# Side-chain replacements in a minibinder against a CopG domain-containing protein

A methionine projecting from a target helix into the binder's hydrophobic face was the most distinctive residue of the site. The target was a ribbon-helix-helix protein CopG domain-containing protein from Alphaproteobacteria, and the starting design was a 77-residue minibinder with two helices joined by a loop.

Target sequence: MATENTTRVSFRLKTDIFDLVQKLSADAGLDPSAFMQRALERAVYEHLPPERQRELDNMETLYNAAQSKAREIFDAGRFDEHFTLTVFRELMSDSNSRQLYEQVIEADAYTDGAPKKTPLNMYLGWYIKNAINAQPSLDDAGKPRRAFVKGEPIKSYTLLQSAAARAPALATAQDV

Starting design: SSQEEILQQILEISYEIFEKMNQMAIELDKQMGYGSDDLGAEELMEAFTEAFDEYMEENEEMFELLFQLLQEFLENQ

Modelled complex:
Amino acid sequence: MATENTTRVSFRLKTDIFDLVQKLSADAGLDPSAFMQRALERAVYEHLPPERQRELDNMETLYNAAQSKAREIFDAGRFDEHFTLTVFRELMSDSNSRQLYEQVIEADAYTDGAPKKTPLNMYLGWYIKNAINAQPSLDDAGKPRRAFVKGEPIKSYTLLQSAAARAPALATAQDV
Amino acid sequence: SSQEEILQQILEISYEIFEKMNQMAIELDKQMGYGSDDLGAEELMEAFTEAFDEYMEENEEMFELLFQLLQEFLENQ
């Protein structure tokens, strides 16, 4: 009984956990793996070495700042296909956010190819897009379009298409 | 104590997972031709999600153990 029931229970618990992770990650604007990483880190946070705690604090603060900035810019009606760059520029113009970015990547923001940029910039762009429920702008082959930029801490970003058919979704809720 | 042993196992598994996630992101970035200076590459995120899902499937017992340890640790708080 226990062996057979344990196997079936483990499968059902696994399925329930993944279904819950899928729902909660969608609510948070994260992919499931990113959500799981953050949830696990929070569960053990108080037991991590101080250096790791600081790294997680810096990353979380930076991600939250990016999401807040994205929502602020979007609510002000300042959306175009270059939205990701607009948000990133404003994030880097804030000295606290710039300092956190450099602490996480362990380099000056303009250092080309700093290895710790890869995971950070991947998630930053994802958080910015999902904060306003935007979608990638697609080319004729169905691939996300990219733009290239000079003179920034980054060299490229994904072009976005309209986050919503209309910003009035928020205005309609406020009018009620 | 057994709570300390449970926590140590959780941390060891957690560090292995975190290191693997970072390694996968960097390796996929190199394979796909993106650089670290690329903000929010959708194709990279999709590939990373698929790679991590595969990693979980290949290590199902480790993730099941991790969730069981977390449940036990939190219930004994």

All structures and binding outcomes described here were computed, and none was measured. Each design was made from, and ranked against, the best one so far, called the current lead.

(1) F18E replaced a phenylalanine in the binder's first helix that lay against target Gln37, Leu40 and Glu41. The design ranked far higher and became the current lead. Glu18 formed a salt bridge with target Arg52, and binder Ser14 gained a hydrogen bond to target Gln37. These polar contacts probably outweighed both the lost aromatic packing and the like charge of nearby Glu41.

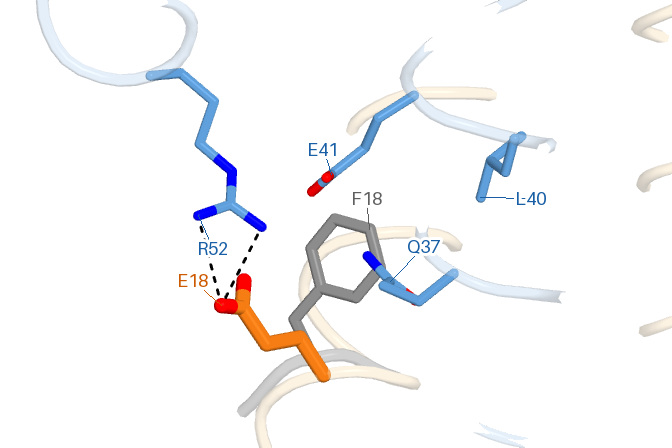
F18E, with the old side chain in gray, the new one in orange, and target Gln37, Leu40, Glu41 and Arg52 in blue. In every panel, a dashed line is a polar contact in that particular model; some don't hold up in repeat predictions, and the text doesn't count them.

(2) E18R+M21V changed the first-helix glutamate paired with target Arg52 and a methionine resting on target Ser33. The combination ranked lower. Arg18 paired with target Glu41 instead, Val21 only grazed target Tyr123, and binder Ser14 lost its hydrogen bond. Either the exchange of charge partners or the shorter reach of valine could have been responsible.

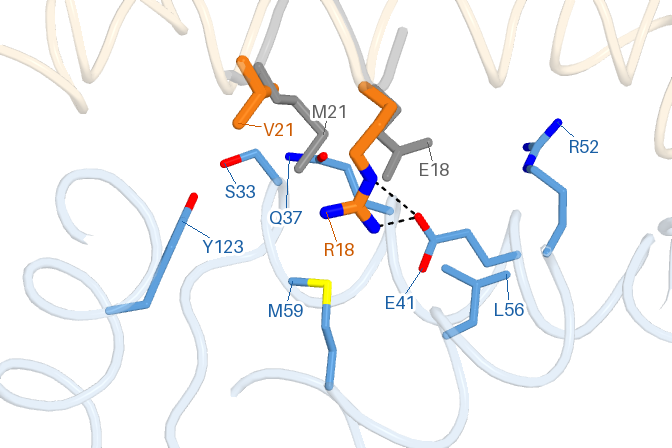
E18R+M21V with target Ser33, Gln37, Glu41, Arg52 and Tyr123.

(3) L39Y replaced a loop leucine seated in a target pocket that included Thr84, Phe88, Leu124, Ile154 and Tyr157, with its backbone bonded to target Ser156. This design ranked far lower. The binder could not be placed reliably, so its new contacts were unknown, although tyrosine may have been too large or too polar for the pocket.

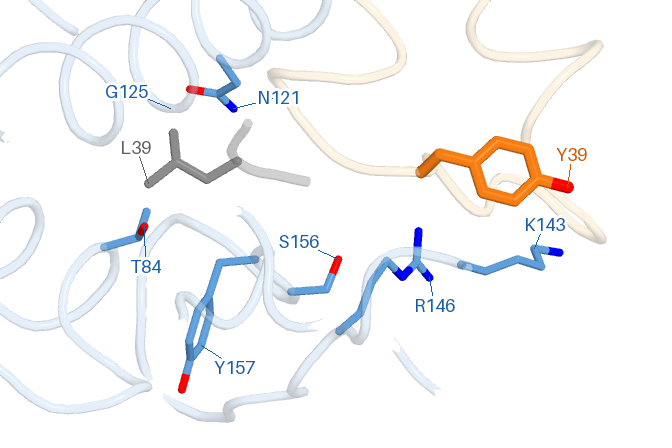
L39Y laid onto the earlier design's pose, with target Thr84, Asn121, Ser156 and Tyr157.

(4) L39F+F48W altered the same pocket leucine and a second-helix phenylalanine that touched target Met122. The result ranked far below the current lead. Phe39 occupied the pocket and reached target Ile128, while Trp48 added target Ser33, but binder Asp37 lost a backbone bond to target Ser156. The extra bulk may have displaced neighboring residues, though neither replacement was tested alone.

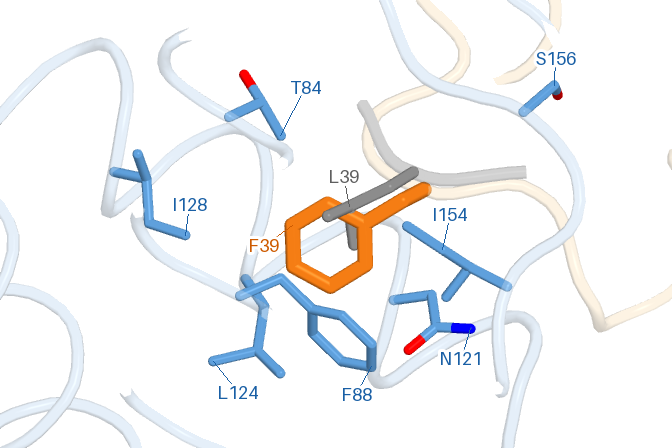
L39F with target Thr84, Phe88, Leu124, Ile128 and Ile154.

(5) Y34I exchanged a loop tyrosine that leaned on target Arg146. The design ranked higher, and the replacement was carried forward. Ile34 made no lasting contact with the target, so direct contacts did not explain the gain. An effect on the loop's preferred shape was one possibility.

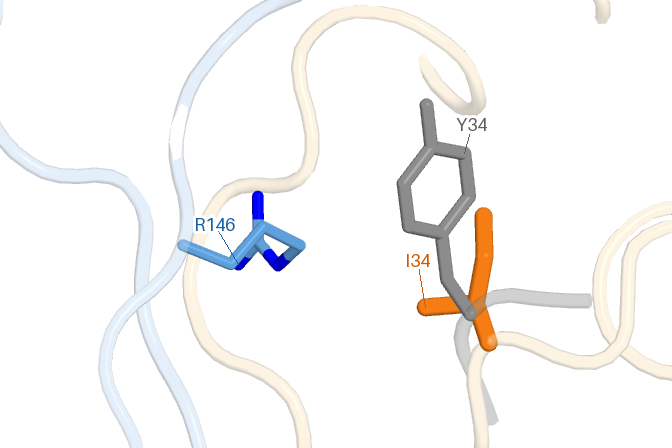
Y34I with target Arg146.

(6) M21R+D53K replaced the first-helix methionine, then touching target Ser33 and Gln37, and a second-helix aspartate with no stable target contact. Ranking higher, this design became the current lead. Arg21 preserved the packing and added hydrogen bonds to target Ser33 and Tyr123, while Lys53 stayed unengaged. Arginine's long stem and polar tip seemed to suit this patch, but the charge reversal at position 53 may also have contributed.

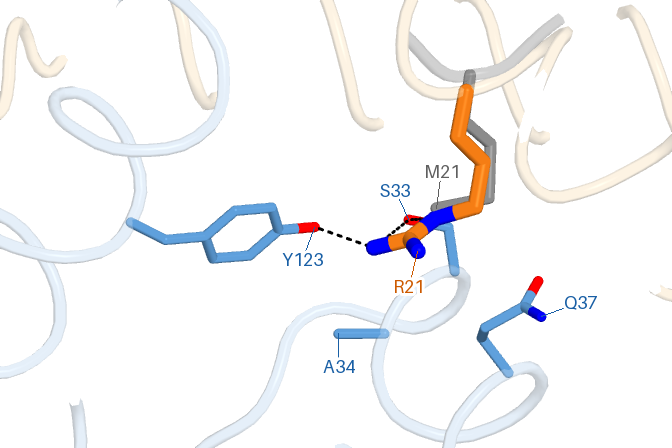
M21R with target Ser33, Ala34, Gln37 and Tyr123.

(7) A25I+D29A changed a first-helix alanine beside target Pro119 and an aspartate hydrogen-bonded to target Thr118. The ranking was essentially unchanged, and the current lead was retained. Ile25 spread across target Thr118, Pro119 and Met122, whereas Ala29 merely brushed Thr118. Added packing may have offset the lost hydrogen bond.

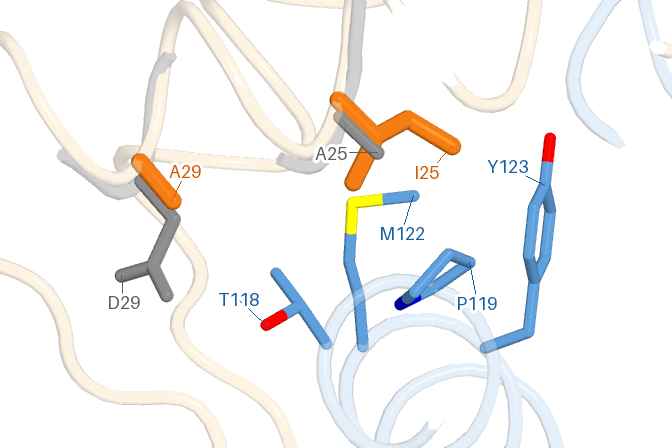
A25I+D29A with target Thr118, Pro119, Met122 and Tyr123.

(8) I34Y returned tyrosine to the loop position where isoleucine had no persistent target contact. The design ranked lower, in agreement with design 5. Tyr34 again lay on target Arg146, while binder Asp37 lost its backbone bond to target Ser156 and binder Asp38 lost its packing there. The ring may have made its own contact at the expense of the adjoining loop.

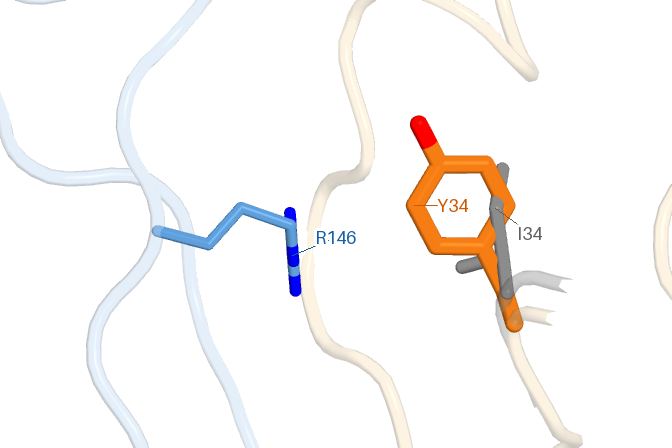
I34Y with target Arg146.

(9) D37S+F48M replaced a loop aspartate, which paired with target Lys117 and bonded to the backbone of target Gly113, and the phenylalanine on target Ser33 and Met122. The pair ranked far lower. Ser37 hydrogen-bonded to target Asp112 but kept neither of those interactions, and Met48 shifted to target Asp31. Losing the salt bridge, the aromatic packing or both probably accounted for the drop.

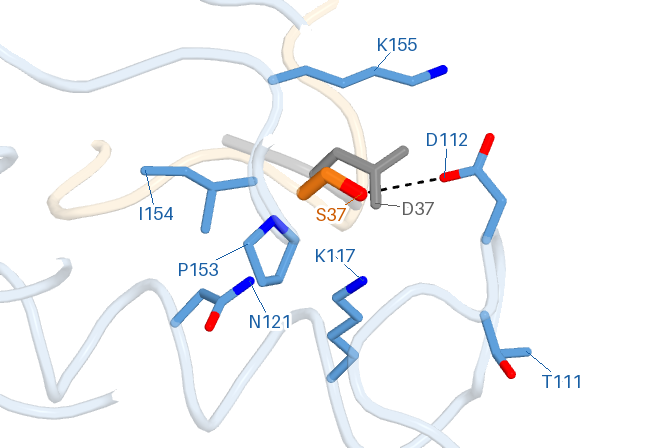
D37S with target Asp112, Lys117, Ile154 and Lys155.

(10) I34H+S36E altered the unengaged loop isoleucine and a nearby serine that hydrogen-bonded to the target backbone at Gly113 and Ala114. A lower ranking followed. His34 only skimmed target Arg146 and Ser156, and Glu36 touched Gly113 without the former bonds. Unlike the serine hydroxyl, a carboxylate cannot donate a hydrogen bond, which may have been part of the cost.

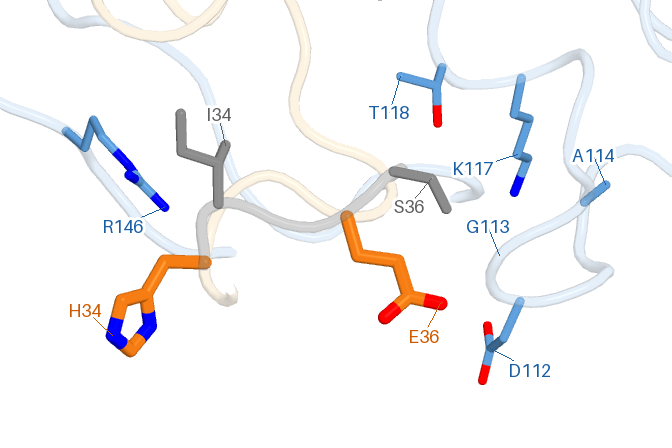
I34H+S36E with target Gly113, Ala114, Lys117, Thr118 and Arg146.

(11) E42K+L44F changed two residues early in the second helix, a glutamate paired with target Lys129 and a leucine against target Met122. The design ranked far lower. Lys42 lost the salt bridge and touched only target Pro144, while Phe44 extended to target Thr118, which lost its hydrogen bond with binder Asp29. Charge reversal near Lys129 and crowding near Thr118 were both plausible causes.

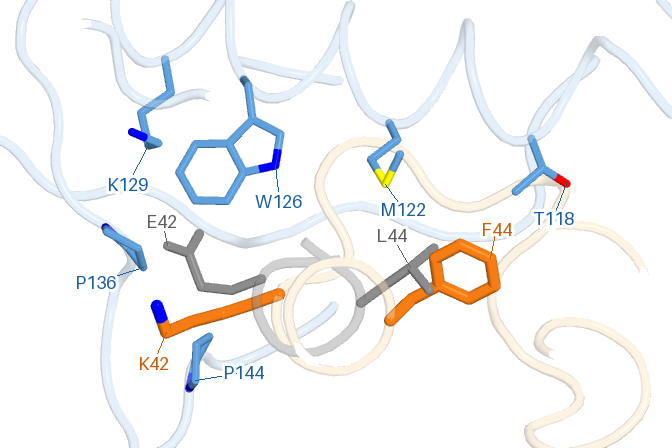
E42K+L44F with target Thr118, Met122, Trp126, Lys129 and Pro144.

(12) G40S+A41S replaced a loop glycine whose backbone bonded to target Asn121 and Thr158, and an alanine in marginal contact with target Arg146 and Thr158. It ranked far below the current lead. Ser40 kept those bonds and pressed on target Gly125, Ser41 remained peripheral, and binder Asp38 lost its salt bridge to Arg146. A side chain at position 40 may have strained the loop, although its effect was not isolated.

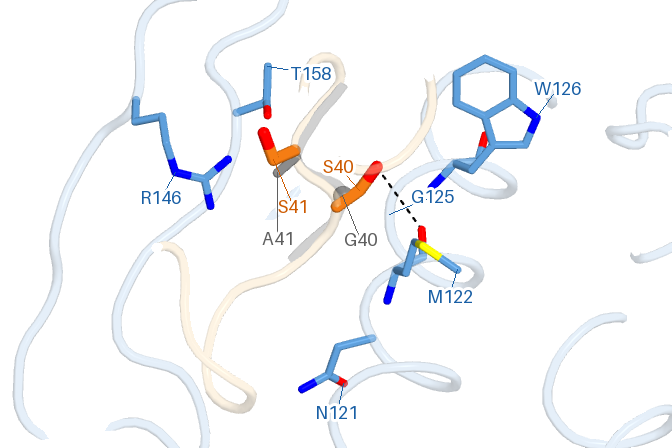
G40S+A41S with target Asn121, Gly125, Arg146 and Thr158.

(13) L39T replaced the loop leucine that contacted target Thr84, Phe88, Asn121, Ile154 and Tyr157. This single change ranked far lower. Thr39 stayed in the pocket but no longer reached Thr84 or Tyr157, and its backbone bond to target Ser156 disappeared. Burying a hydroxyl in largely nonpolar surroundings was probably unfavorable.

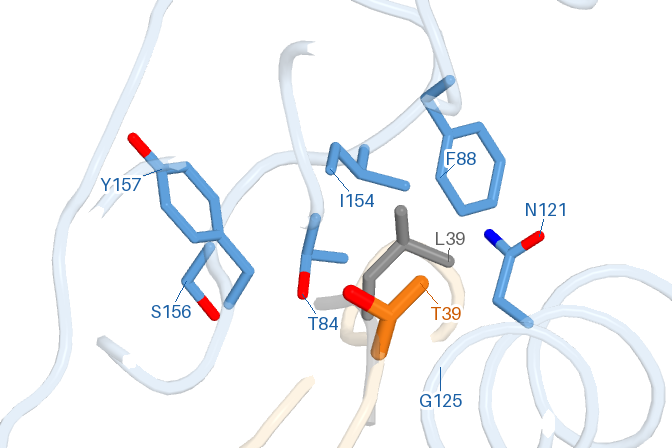
L39T with target Thr84, Phe88, Ile154, Ser156 and Tyr157.

(14) L39V+L66V shortened both the pocket leucine and a second-helix leucine lying on target Leu40. The design ranked higher and took over as the current lead. Val39 touched target Thr84, Asn121 and Ile154, and its backbone added bonds to target Arg146 and Thr158 while retaining the one to Ser156. Val66 still met Leu40. Because valine resembles threonine in shape but lacks the hydroxyl, the pocket appeared to prefer a compact, nonpolar residue, although L66V may have shared in the gain.

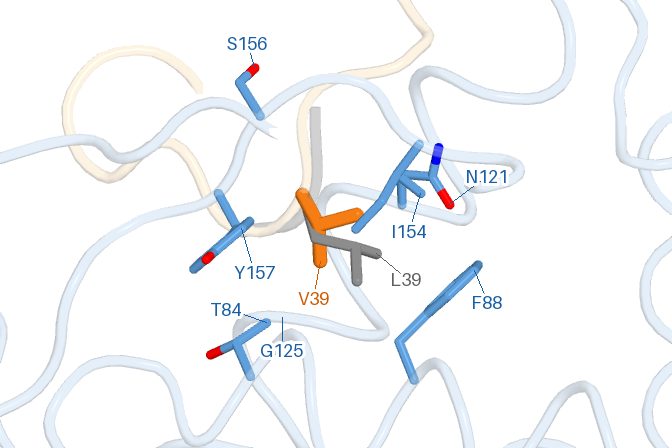
L39V with target Thr84, Phe88, Asn121, Ile154 and Ser156.

(15) R21L+D38L replaced the first-helix arginine bonded to target Ser33 and Tyr123, and a loop aspartate that paired with target Arg146 and bonded to target Ser156. The combination ranked far lower, and no dependable model of the complex emerged. Leucine side chains could supply none of these polar interactions, a likely reason, but the two effects could not be separated.

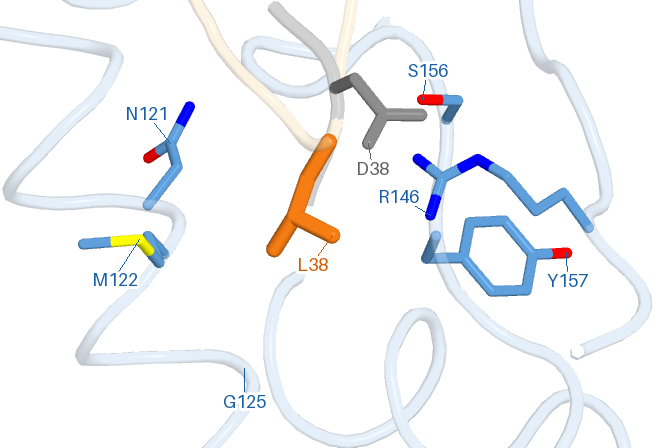
D38L with target Asn121, Arg146, Ser156 and Tyr157.

(16) I26L exchanged a first-helix isoleucine on target Pro115 for its isomer. The design ranked far lower. Leu26 kept Pro115 and added target Thr118, but binder Ala25 left target Pro119, and the distant binder residues Phe73 and Gln77 left target His47. The altered branching may have shifted the helices, since the local contacts did not explain so large a drop.

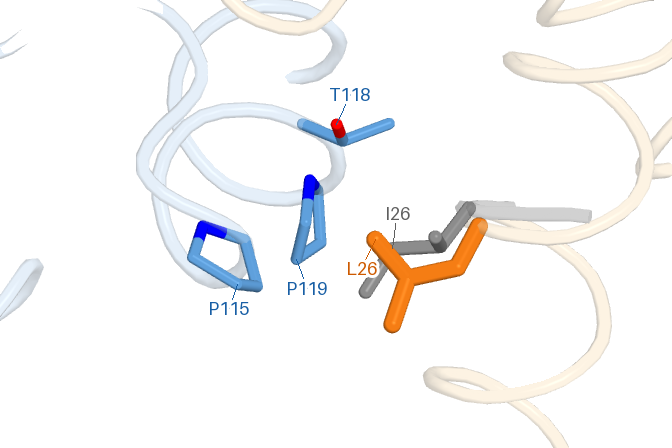
I26L with target Pro115, Thr118 and Pro119.

(17) T49K replaced a second-helix threonine resting against target Pro32. It ranked lower than the current lead. Lys49 lay against target Asp31 without forming a salt bridge, and binder Val39 lost its backbone bond to target Arg146. The long, charged side chain apparently gained too little to make up for the threonine's packing.

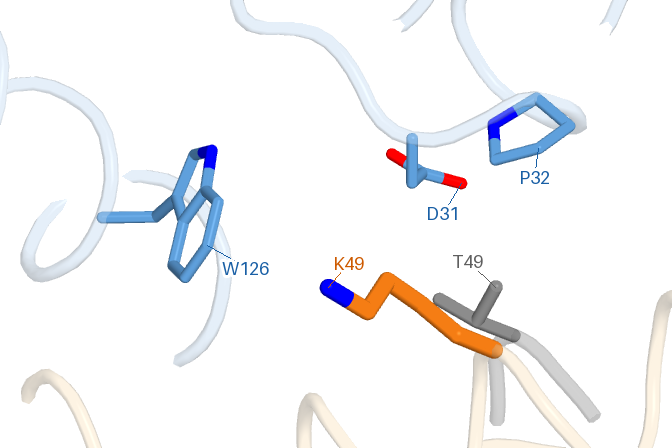
T49K with target Asp31, Pro32 and Trp126.

(18) Q68H+F73Q changed two residues late in the second helix, a glutamine that grazed target Ser10 and a phenylalanine against target Val44 and His47. This design ranked far lower. His68 had no consistent contact, Gln73 only brushed target Arg42 and Ala43, and the binder's first helix lost contacts with target Gln37. Removal of the aromatic packing was the likelier cause, though it was not tested separately.

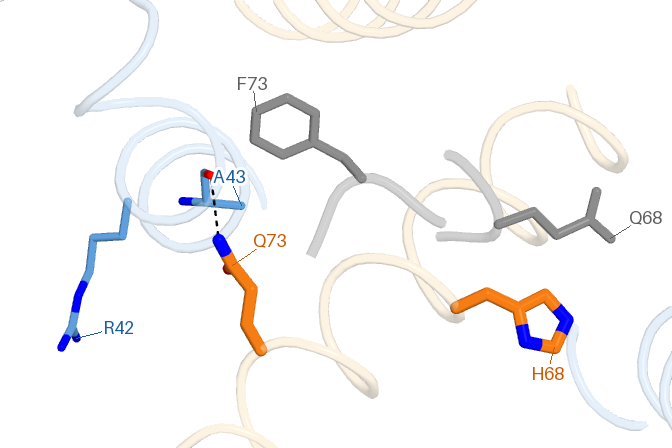
Q68H+F73Q with target Arg42 and Ala43, the old binder laid onto the new pose.

Design 14 was the best overall, carrying F18E+M21R+Y34I+L39V+D53K+L66V. It ranked far higher than the starting design, and its interface was predicted with confidence.

Final design: SSQEEILQQILEISYEIEEKRNQMAIELDKQMGIGSDDVGAEELMEAFTEAFKEYMEENEEMFELVFQLLQEFLENQ

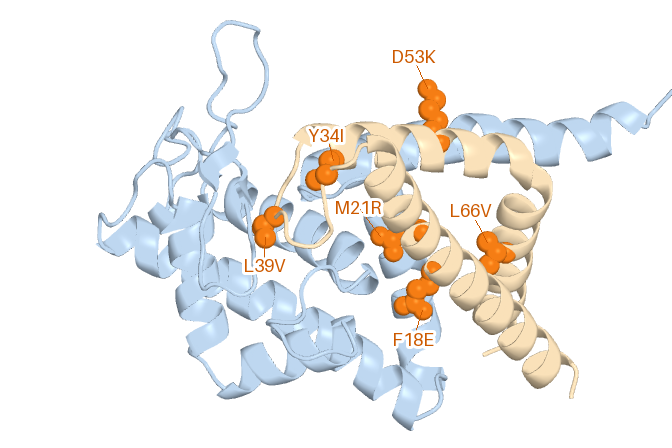
The final complex, with the target in pale blue, the binder in pale orange and the side chains that differ from the start as orange spheres.

Overall, the predictions favored a closely fitted binder loop. Position 39 suited a modest aliphatic side chain, valine or leucine, in the pocket bounded by target Thr84, Asn121 and Ile154, whereas designs with an aromatic residue or threonine there ranked far lower. The preferred loop also kept Ser36 for hydrogen bonds to the target backbone, Asp37 and Asp38 opposite target Lys117 and Arg146, and glycine at position 40. At position 34, isoleucine was preferred to tyrosine despite making less contact.

Along the binder's helices, the predictions favored Glu18 opposite target Arg52, Arg21 beside target Ser33 and Tyr123, and Glu42 opposite target Lys129. Nonpolar packing came from binder Ile26 on target Pro115, binder Leu44, Met45 and Phe48 around target Met122, and binder Phe73 on target Val44 and His47. Several of these preferences rested on paired replacements and so remained tentative. The predictions disfavored removing or reversing the paired charges, crowding the loop, and placing leucine at position 26 or lysine at position 49.